A minibinder against the hydrogenase maturation factor HypA

The surface that the binder covered on HypA from Paucidesulfovibrio consisted mostly of loops, with a short stretch of strand. It offered a mixture of hydrophobic side chains, charged groups and exposed backbone.

The target sequence: MHEMSLIDSILNILADERSKQNLGKITKVTLQNGKLAGVVTEALLFAWEALTPGTQFEGCEIEVRETPLILRCFSCKKEFEAESAMLAECPECGQEIGHEVVSGREFLIENVEVEDSEGEAGGDTAPTS

The starting binder, 86 residues long: GKIMYLVLFEQDEYGRFDADDVVVKESDDYEEVIEEVYGVEVEKFLEKDNKAAYEAEDGTIYNVAFYDTEKEAEDYAEKVIEAAKQ

Co-folded model of the target and the binder:
């Protein structure tokens, strides 16, 4: 499943980032899923539940924020919400093709919440930043 | 065959296109023209009114507008070209 591979990649990215920055436990991850990202939110949620038990992400909350497709009409420059980047009728002037994609193709990690690193202090001679 | 005039242009994943790449074609076999210009099967296109479009996996959008007269096609192409320069 495509979303299984995406979540696996996200967990690897988060684990690497946690190690590099010496972060506390990651407790919540918010993903942004654009209308045209080609990603099914429900499948992401299933993949999360399948891949997090038994890992540092067990009990970590996931939120997927679906974002609209916003186009800008090539003719009149009106920005409008659409269901598709193609054959989308501009509500002001009726043009159907040629519109710029302002947003809606993104799939990204929007936010990560962590616990304080309280349990990782002590005994270590390395400087803290 | 029915003679039609096609305006063809493609956009990148951000919806941008070059004015120099807008073409107007006369054809009695619009499927052949679409395949020749874009290299994409006509069955992939969705149609609405006098327009057709297909979005490839890389985000490229292939556009076609169909007109009954050369004048209409050229007028539309000029509009598209002008918009690309803004």
């Amino acid at each position: 499943m495509h979303e299984m591979s995406l979540i696996d990649s996200i967990l690897n990215i988060l684990a690497d980032e946690r190690s590099k920055q010496n972060l506390g436990k990651i407790t919540k991850v918010t993903l942004q899923n654009g209308k045209l990202a080609g990603v099914v939110t429900e499948a992401l949620l299933f993949a999360w539940e399948a891949l997090t038990p038994g890992t540092q992400f067990e009990g970590c909350e996931i939120e997927v924020r679906e974002t609209p497709l916003i186009l800008r009409c090539f003719s009149c420059k009106k920005e409008f919400e659409a269901e598709s980047a193609m054959l989308a009728e501009c509500p002001e002037c009726g043009q159907e093709i040629g519109h710029e994609v302002v947003s809606g193709r993104e799939f990204l990690i929007e936010n990560v919440e962590v616990e304080d690193s309280e349990g990782e202090a002590g005994g270590d001679t390395a400087p803290t930043s | 065959g029915k003679i039609m005039y096609l305006v063809l242009f493609e956009q990148d994943e951000y919806g941008r296109f070059d004015a120099d790449d807008v073409v107007v074609k006369e054809s009695d076999d619009y499927e052949e023209v679409i395949e020749e210009v874009y290299g994409v099967e006509v069955e992939k296109f969705l149609e609405k009114d006098n327009k057709a479009a297909y979005e490839a996996e890389d985000g490229t959008i292939y556009n076609v507008a169909f007109y009954d007269t050369e004048k209409e096609a050229e007028d539309y192409a000029e509009k598209v070209i002008e918009a690309a320069k803004q």

All structures were computed rather than measured, as was every verdict on whether a change strengthened, weakened or preserved binding. Each round altered the best design so far, called the reference, and was judged against it.

In the first round, phenylalanine in place of Tyr76, in the binder's second helix, was a predicted improvement in binding. Tyrosine had rested against the target's Ile97, whereas phenylalanine touched both Ile97 and Phe74. Removing the hydroxyl probably let the ring settle better between these hydrophobic groups. The variant became the reference.

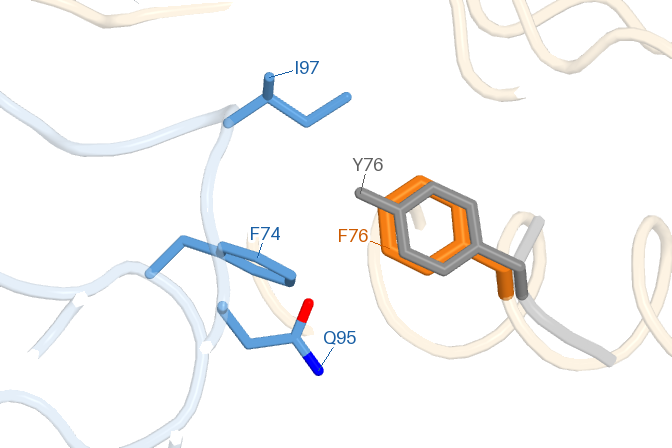
Phenylalanine in place of binder Tyr76 near target Phe74 and Ile97, with the old side chain gray, the new one orange and target residues blue. In every panel, a dashed line is a polar contact in that particular model; some don't hold up in repeat predictions, and the text doesn't count them.

Arginine in place of Lys48, in the binder's third strand, made no appreciable difference to computed binding. Lysine had lain against the target's Leu87 and formed salt bridges with Glu89 and Glu96. Arginine gave up the bridges but stayed on Leu87 and hydrogen-bonded to its backbone, apparently an even trade. Lysine was retained.

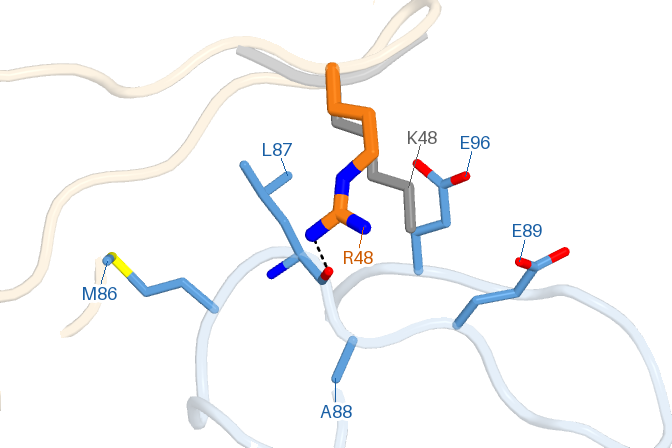
Arginine in place of binder Lys48, with target Leu87, Glu89 and Glu96.

When the binder received threonine in place of Phe9 and glutamine in place of Glu13, predicted affinity fell sharply. Phe9, in the first strand, had covered the target's Ile97 and Gly98, and the backbone of loop residue Glu13 had hydrogen-bonded to target Arg105. The variant could not be placed reliably on the target. Loss of the large ring was a plausible cause, though the changes were not separated, and both were discarded.

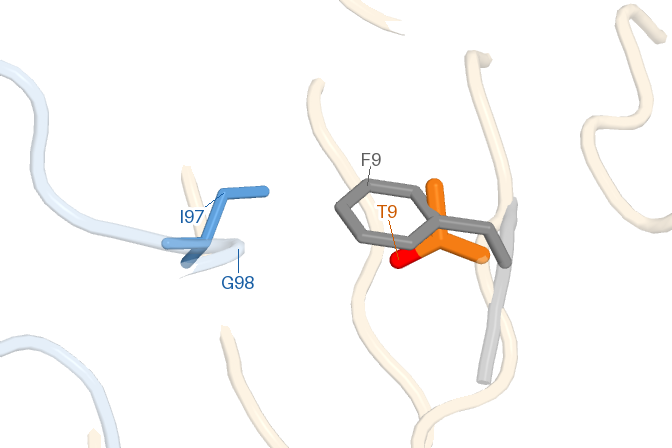
Threonine in place of binder Phe9, overlaid on the reference pose beside target Ile97 and Gly98.

With arginine in place of Glu55, in the fourth strand, the binder was expected to hold the target far more loosely than the reference did. Glutamate had leaned on the target's Met86 and formed a salt bridge with Arg105. No dependable bound arrangement emerged with arginine, presumably because two positive charges would now face each other. Glutamate stayed.

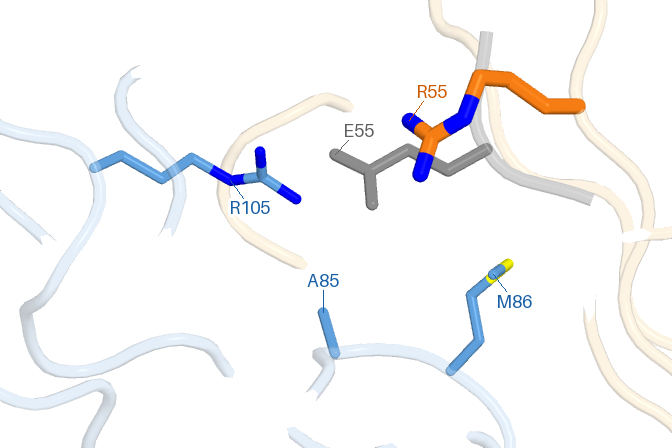
Arginine in place of binder Glu55, overlaid on the reference pose beside target Met86 and Arg105.

Methionine in place of Ile61, in the fifth strand, brought no departure from the reference in modelled affinity. Both side chains touched the target's Ala85, suggesting that a branched or a flexible hydrophobic group could serve this small contact. Isoleucine was kept.

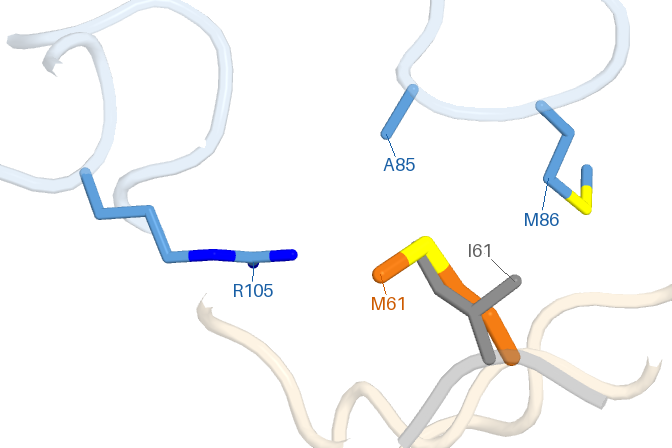
Methionine in place of binder Ile61, with target Ala85 and Met86.

Set against the reference, the variant with threonine in place of Phe76 ranked far lower for predicted binding and was dropped. Threonine made no lasting contact where the ring had spanned the target's Phe74 and Ile97. Binder Asp49 also lost touch with target Glu96, and binder Lys79 with Phe74. Taken with the earlier tyrosine, this suggested that the site needed bulk, preferably without a polar group.

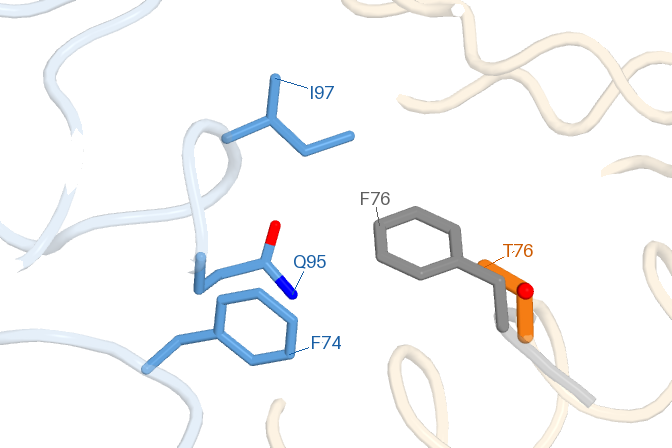
Threonine in place of binder Phe76, with target Phe74 and Ile97.

Tyrosine in place of Phe9 was a large predicted impairment and was rejected. The phenyl ring had lain over the target's Ile97 and Gly98, but one added hydroxyl left the binder without a credible docked position. The site may have lacked room or a hydrogen-bonding partner for that group. Alongside the threonine variant, this pointed to a need for both a close fit and a nonpolar surface.

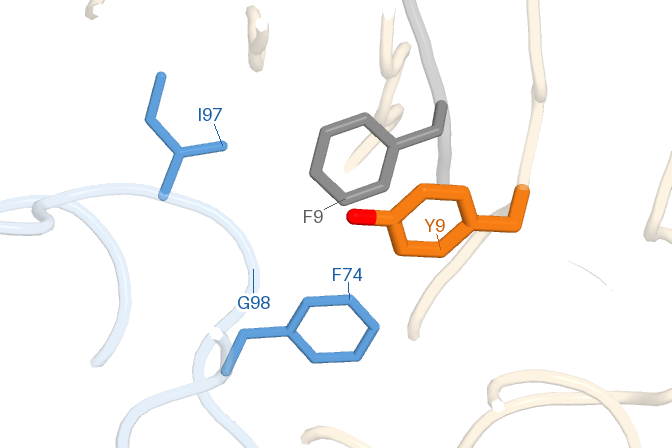
Tyrosine in place of binder Phe9, with target Phe74, Ile97 and Gly98.

For methionine in place of Gln11 together with aspartate in place of Glu55, the computed effect on binding was a steep decrease. Methionine, in the first strand, still touched the target's Gly98 but could not reproduce glutamine's hydrogen bonds to the backbone of Gly98 and His99. Aspartate kept both the Met86 contact and the Arg105 salt bridge. Elsewhere, binder Asp49 parted from target Glu96, and binder Ile61 from Ala85. The missing hydrogen bonds offered one explanation, but the shorter acid could also have contributed. Neither change was kept.

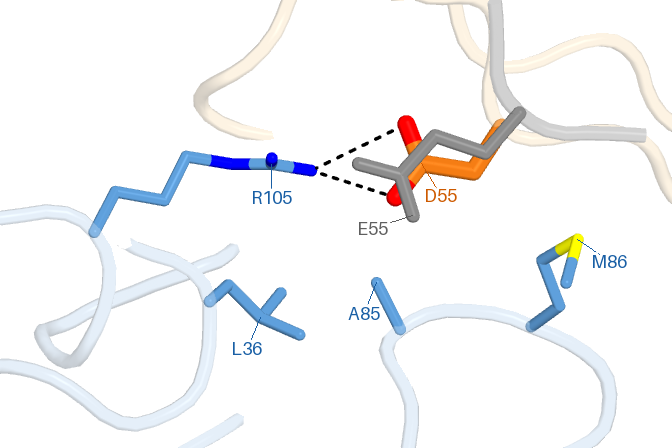
Aspartate in place of binder Glu55, with target Met86 and Arg105.

When asparagine was put in place of Gly59, in the fifth strand, predicted affinity rose. Glycine had only grazed the target's Arg105, whereas asparagine lay against it and formed a hydrogen bond. An amide oxygen is a good acceptor for arginine, and the added side chain probably used space that glycine had left empty. This became the reference.

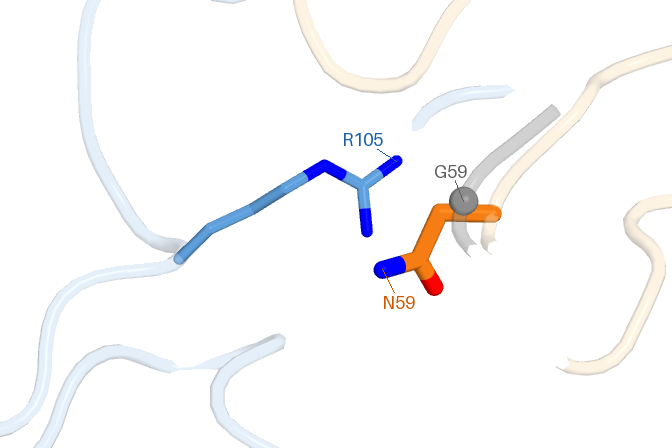
Asparagine in place of binder Gly59, with target Arg105.

With lysine in place of Tyr14, the modelled binder held on about as tightly as the reference. This loop position made a backbone-to-backbone hydrogen bond with the target's Val101 in both designs, which probably explained why the side chain mattered so little. Tyrosine remained.

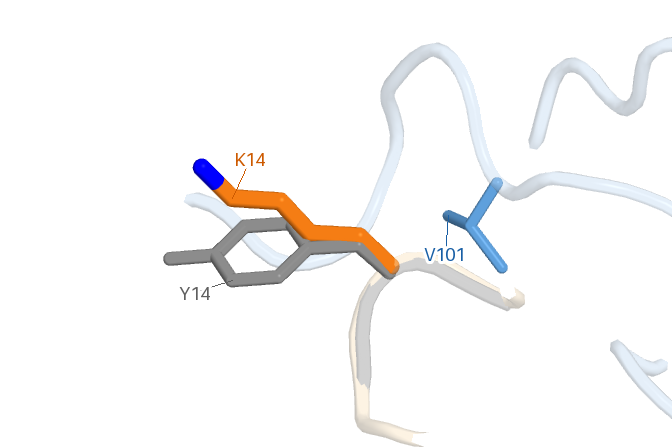
Lysine in place of binder Tyr14, with target Val101.

Serine in place of Glu43 left expected affinity level with the reference. Neither residue at this loop position engaged the target consistently, so removing the charge apparently cost the interface nothing. The change was not adopted.

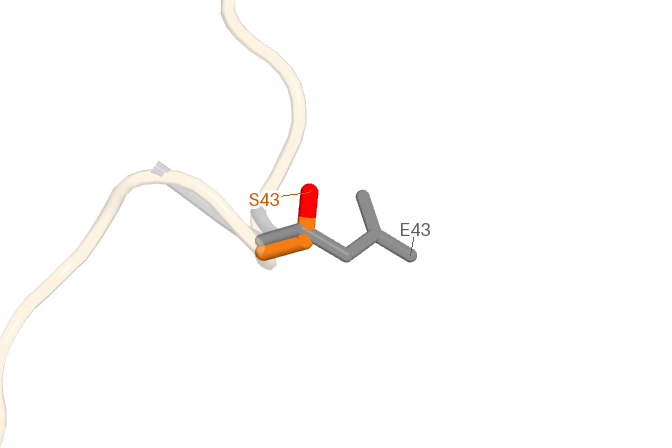
Serine in place of binder Glu43, with no target residue near enough to be drawn.

A variant with tyrosine in place of Glu13 and leucine in place of Val80 ranked above the reference for predicted binding. Tyrosine preserved the backbone hydrogen bond to the target's Arg105 and added packing against it, while leucine, in the second helix, met target Phe74 as valine had. Binder Phe17 gained contact with target Gly98, although hydrogen bonds from binder Gln11 to Gly98 and from binder Asn59 to Arg105 disappeared. Fuller packing may have outweighed those losses, but neither change could be credited alone. Both entered the reference.

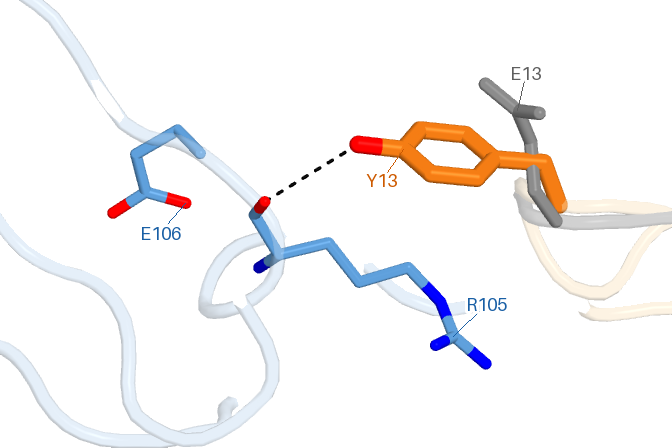
Tyrosine in place of binder Glu13, with target Arg105 and Glu106.

Tyrosine in place of Glu47, in the third strand, was predicted to be neutral for binding. Each residue merely brushed the target's Leu87, so the ring seemed to find little to cover. Binder Lys51 lost its packing on target Glu96 without evident cost. Glutamate was retained.

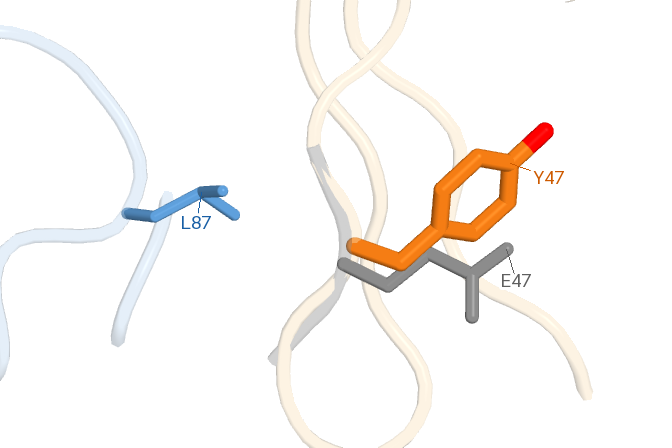
Tyrosine in place of binder Glu47, with target Leu87.

Tyrosine in place of Asn63, combined with arginine in place of Lys79, greatly decreased computed binding. In the fifth strand, tyrosine kept asparagine's contact with the target's Ile97, reached Gly98 and hydrogen-bonded to the backbone of Ala85. Arginine only skimmed target Phe74, on which lysine had rested. Binder Gln11 and Lys48 gained polar contacts, but binder Arg16 lost a salt bridge to target Glu100, and binder Phe17 and Lys51 lost packing. The bulky tyrosine may have displaced its neighbours, though its effect was not isolated. Both changes were dropped.

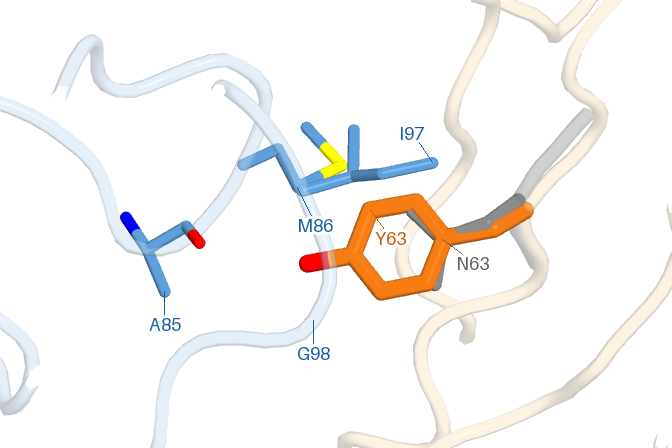
Tyrosine in place of binder Asn63, with target Ala85, Ile97 and Gly98.

When methionine went in place of Lys79, in the second helix, predicted affinity held steady. It lay on the target's Phe74 as lysine had, suggesting that this contact depended on the nonpolar length of the side chain more than on its charge. A salt bridge between binder Lys48 and target Glu96 brought no evident gain, and Lys79 stayed.

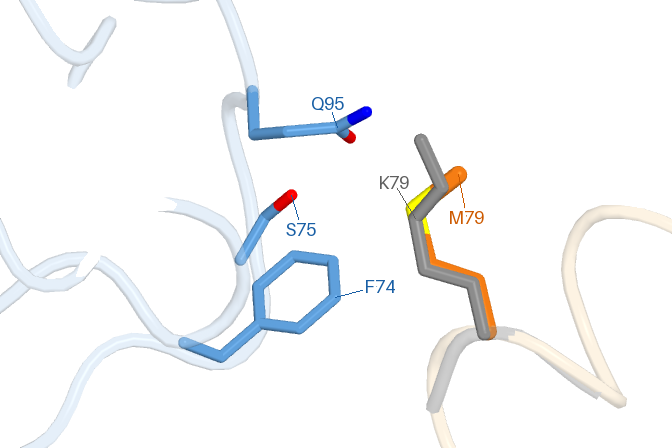
Methionine in place of binder Lys79, with target Phe74.

With glutamate in place of Tyr13 and glutamate in place of Lys79, the binder was expected to grip about as firmly as the reference. Glu13 kept the backbone bond to the target's Arg105 but lost the ring's packing. Glu79 stayed on target Phe74 and hydrogen-bonded to Ser75 and Gln95, while binder Gln11 and Gln86 gained bonds to target Gly98 and Lys77, respectively. Either gains balanced losses or neither change mattered much. The reference stood.

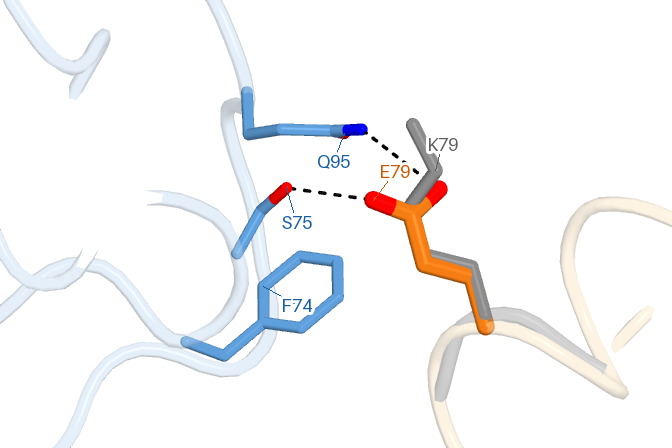
Glutamate in place of binder Lys79, with target Phe74, Ser75 and Gln95.

Threonine in place of Ala53, in the fourth strand, brought a decline in modelled affinity. Both residues touched the target's Met86 and Leu87. With threonine, however, binder Asp49 and Lys51 lost packing on target Glu96, and binder Ile61 on Ala85, although binder Gln11 and Lys48 gained polar contacts. The branched side chain probably propped apart surfaces that alanine allowed to close. Alanine was kept.

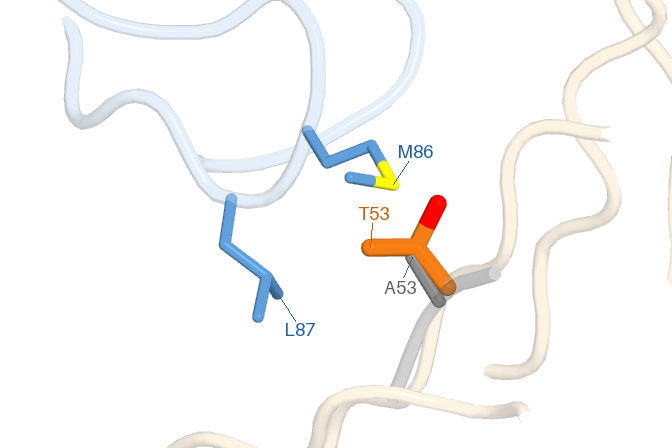
Threonine in place of binder Ala53, with target Met86 and Leu87.

The variant with tyrosine in place of Lys51 and lysine in place of Ala52, both in the fourth strand, ranked level with the reference for predicted binding. Tyrosine kept the packing on the target's Glu96 and Ile97 but lacked the salt bridge to Glu96, which was perhaps dispensable. Position 52 went from a glancing contact with target Leu87 to no persistent one. Neither change was carried forward.

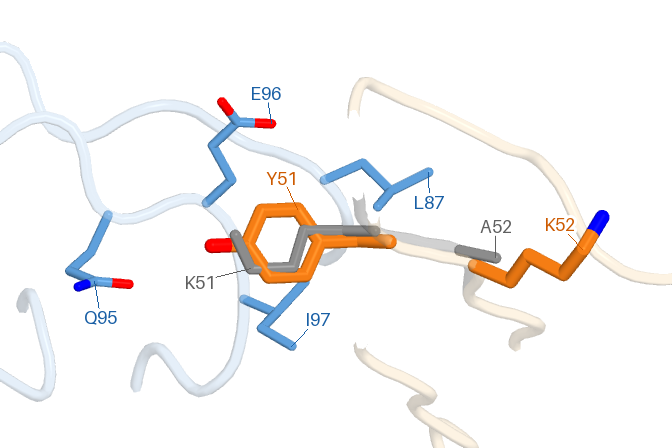
Tyrosine in place of binder Lys51 and lysine in place of Ala52, with target Leu87, Glu96 and Ile97.

The best design overall was thus the one from the twelfth round, carrying Tyr13, Asn59, Phe76 and Leu80. It ranked far above the starting binder for predicted binding, and its interface was modelled with confidence.

Its sequence: GKIMYLVLFEQDYYGRFDADDVVVKESDDYEEVIEEVYGVEVEKFLEKDNKAAYEAEDNTIYNVAFYDTEKEAEDFAEKLIEAAKQ

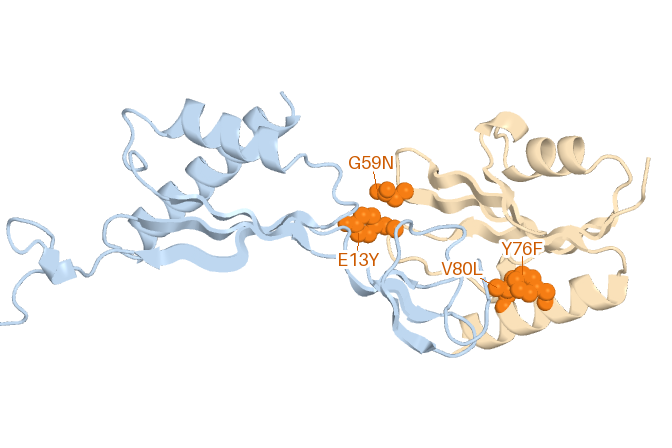
The final complex, with the target pale blue, the binder pale orange and side chains that differ from the start shown as orange spheres.

Above all, the predictions favored nonpolar rings over the target's Phe74, Ile97 and Gly98. Phenylalanine suited binder positions 9 and 76, with Leu80 alongside, and tyrosine fared worse at both. Against the target's Met86 and Leu87 they favored a small alanine at binder position 53, with a hydrophobic residue at 61 facing Ala85. Around target Arg105 they favored glutamate at binder position 55 and asparagine at 59, and strongly disfavored a positive charge at 55.

The preferred design also kept binder Gln11 bonded to the backbone of target His99, and the backbone of binder positions 13 and 14 bonded to target Arg105 and Val101. Binder positions 14, 43, 47, 48 and 79 tolerated substitution, and extra polar contacts often brought no predicted gain. The predictions argued against shrinking either phenylalanine or adding a hydroxyl to it, against enlarging Ala53 and, less certainly, against removing the amide of Gln11 or adding bulk at position 63.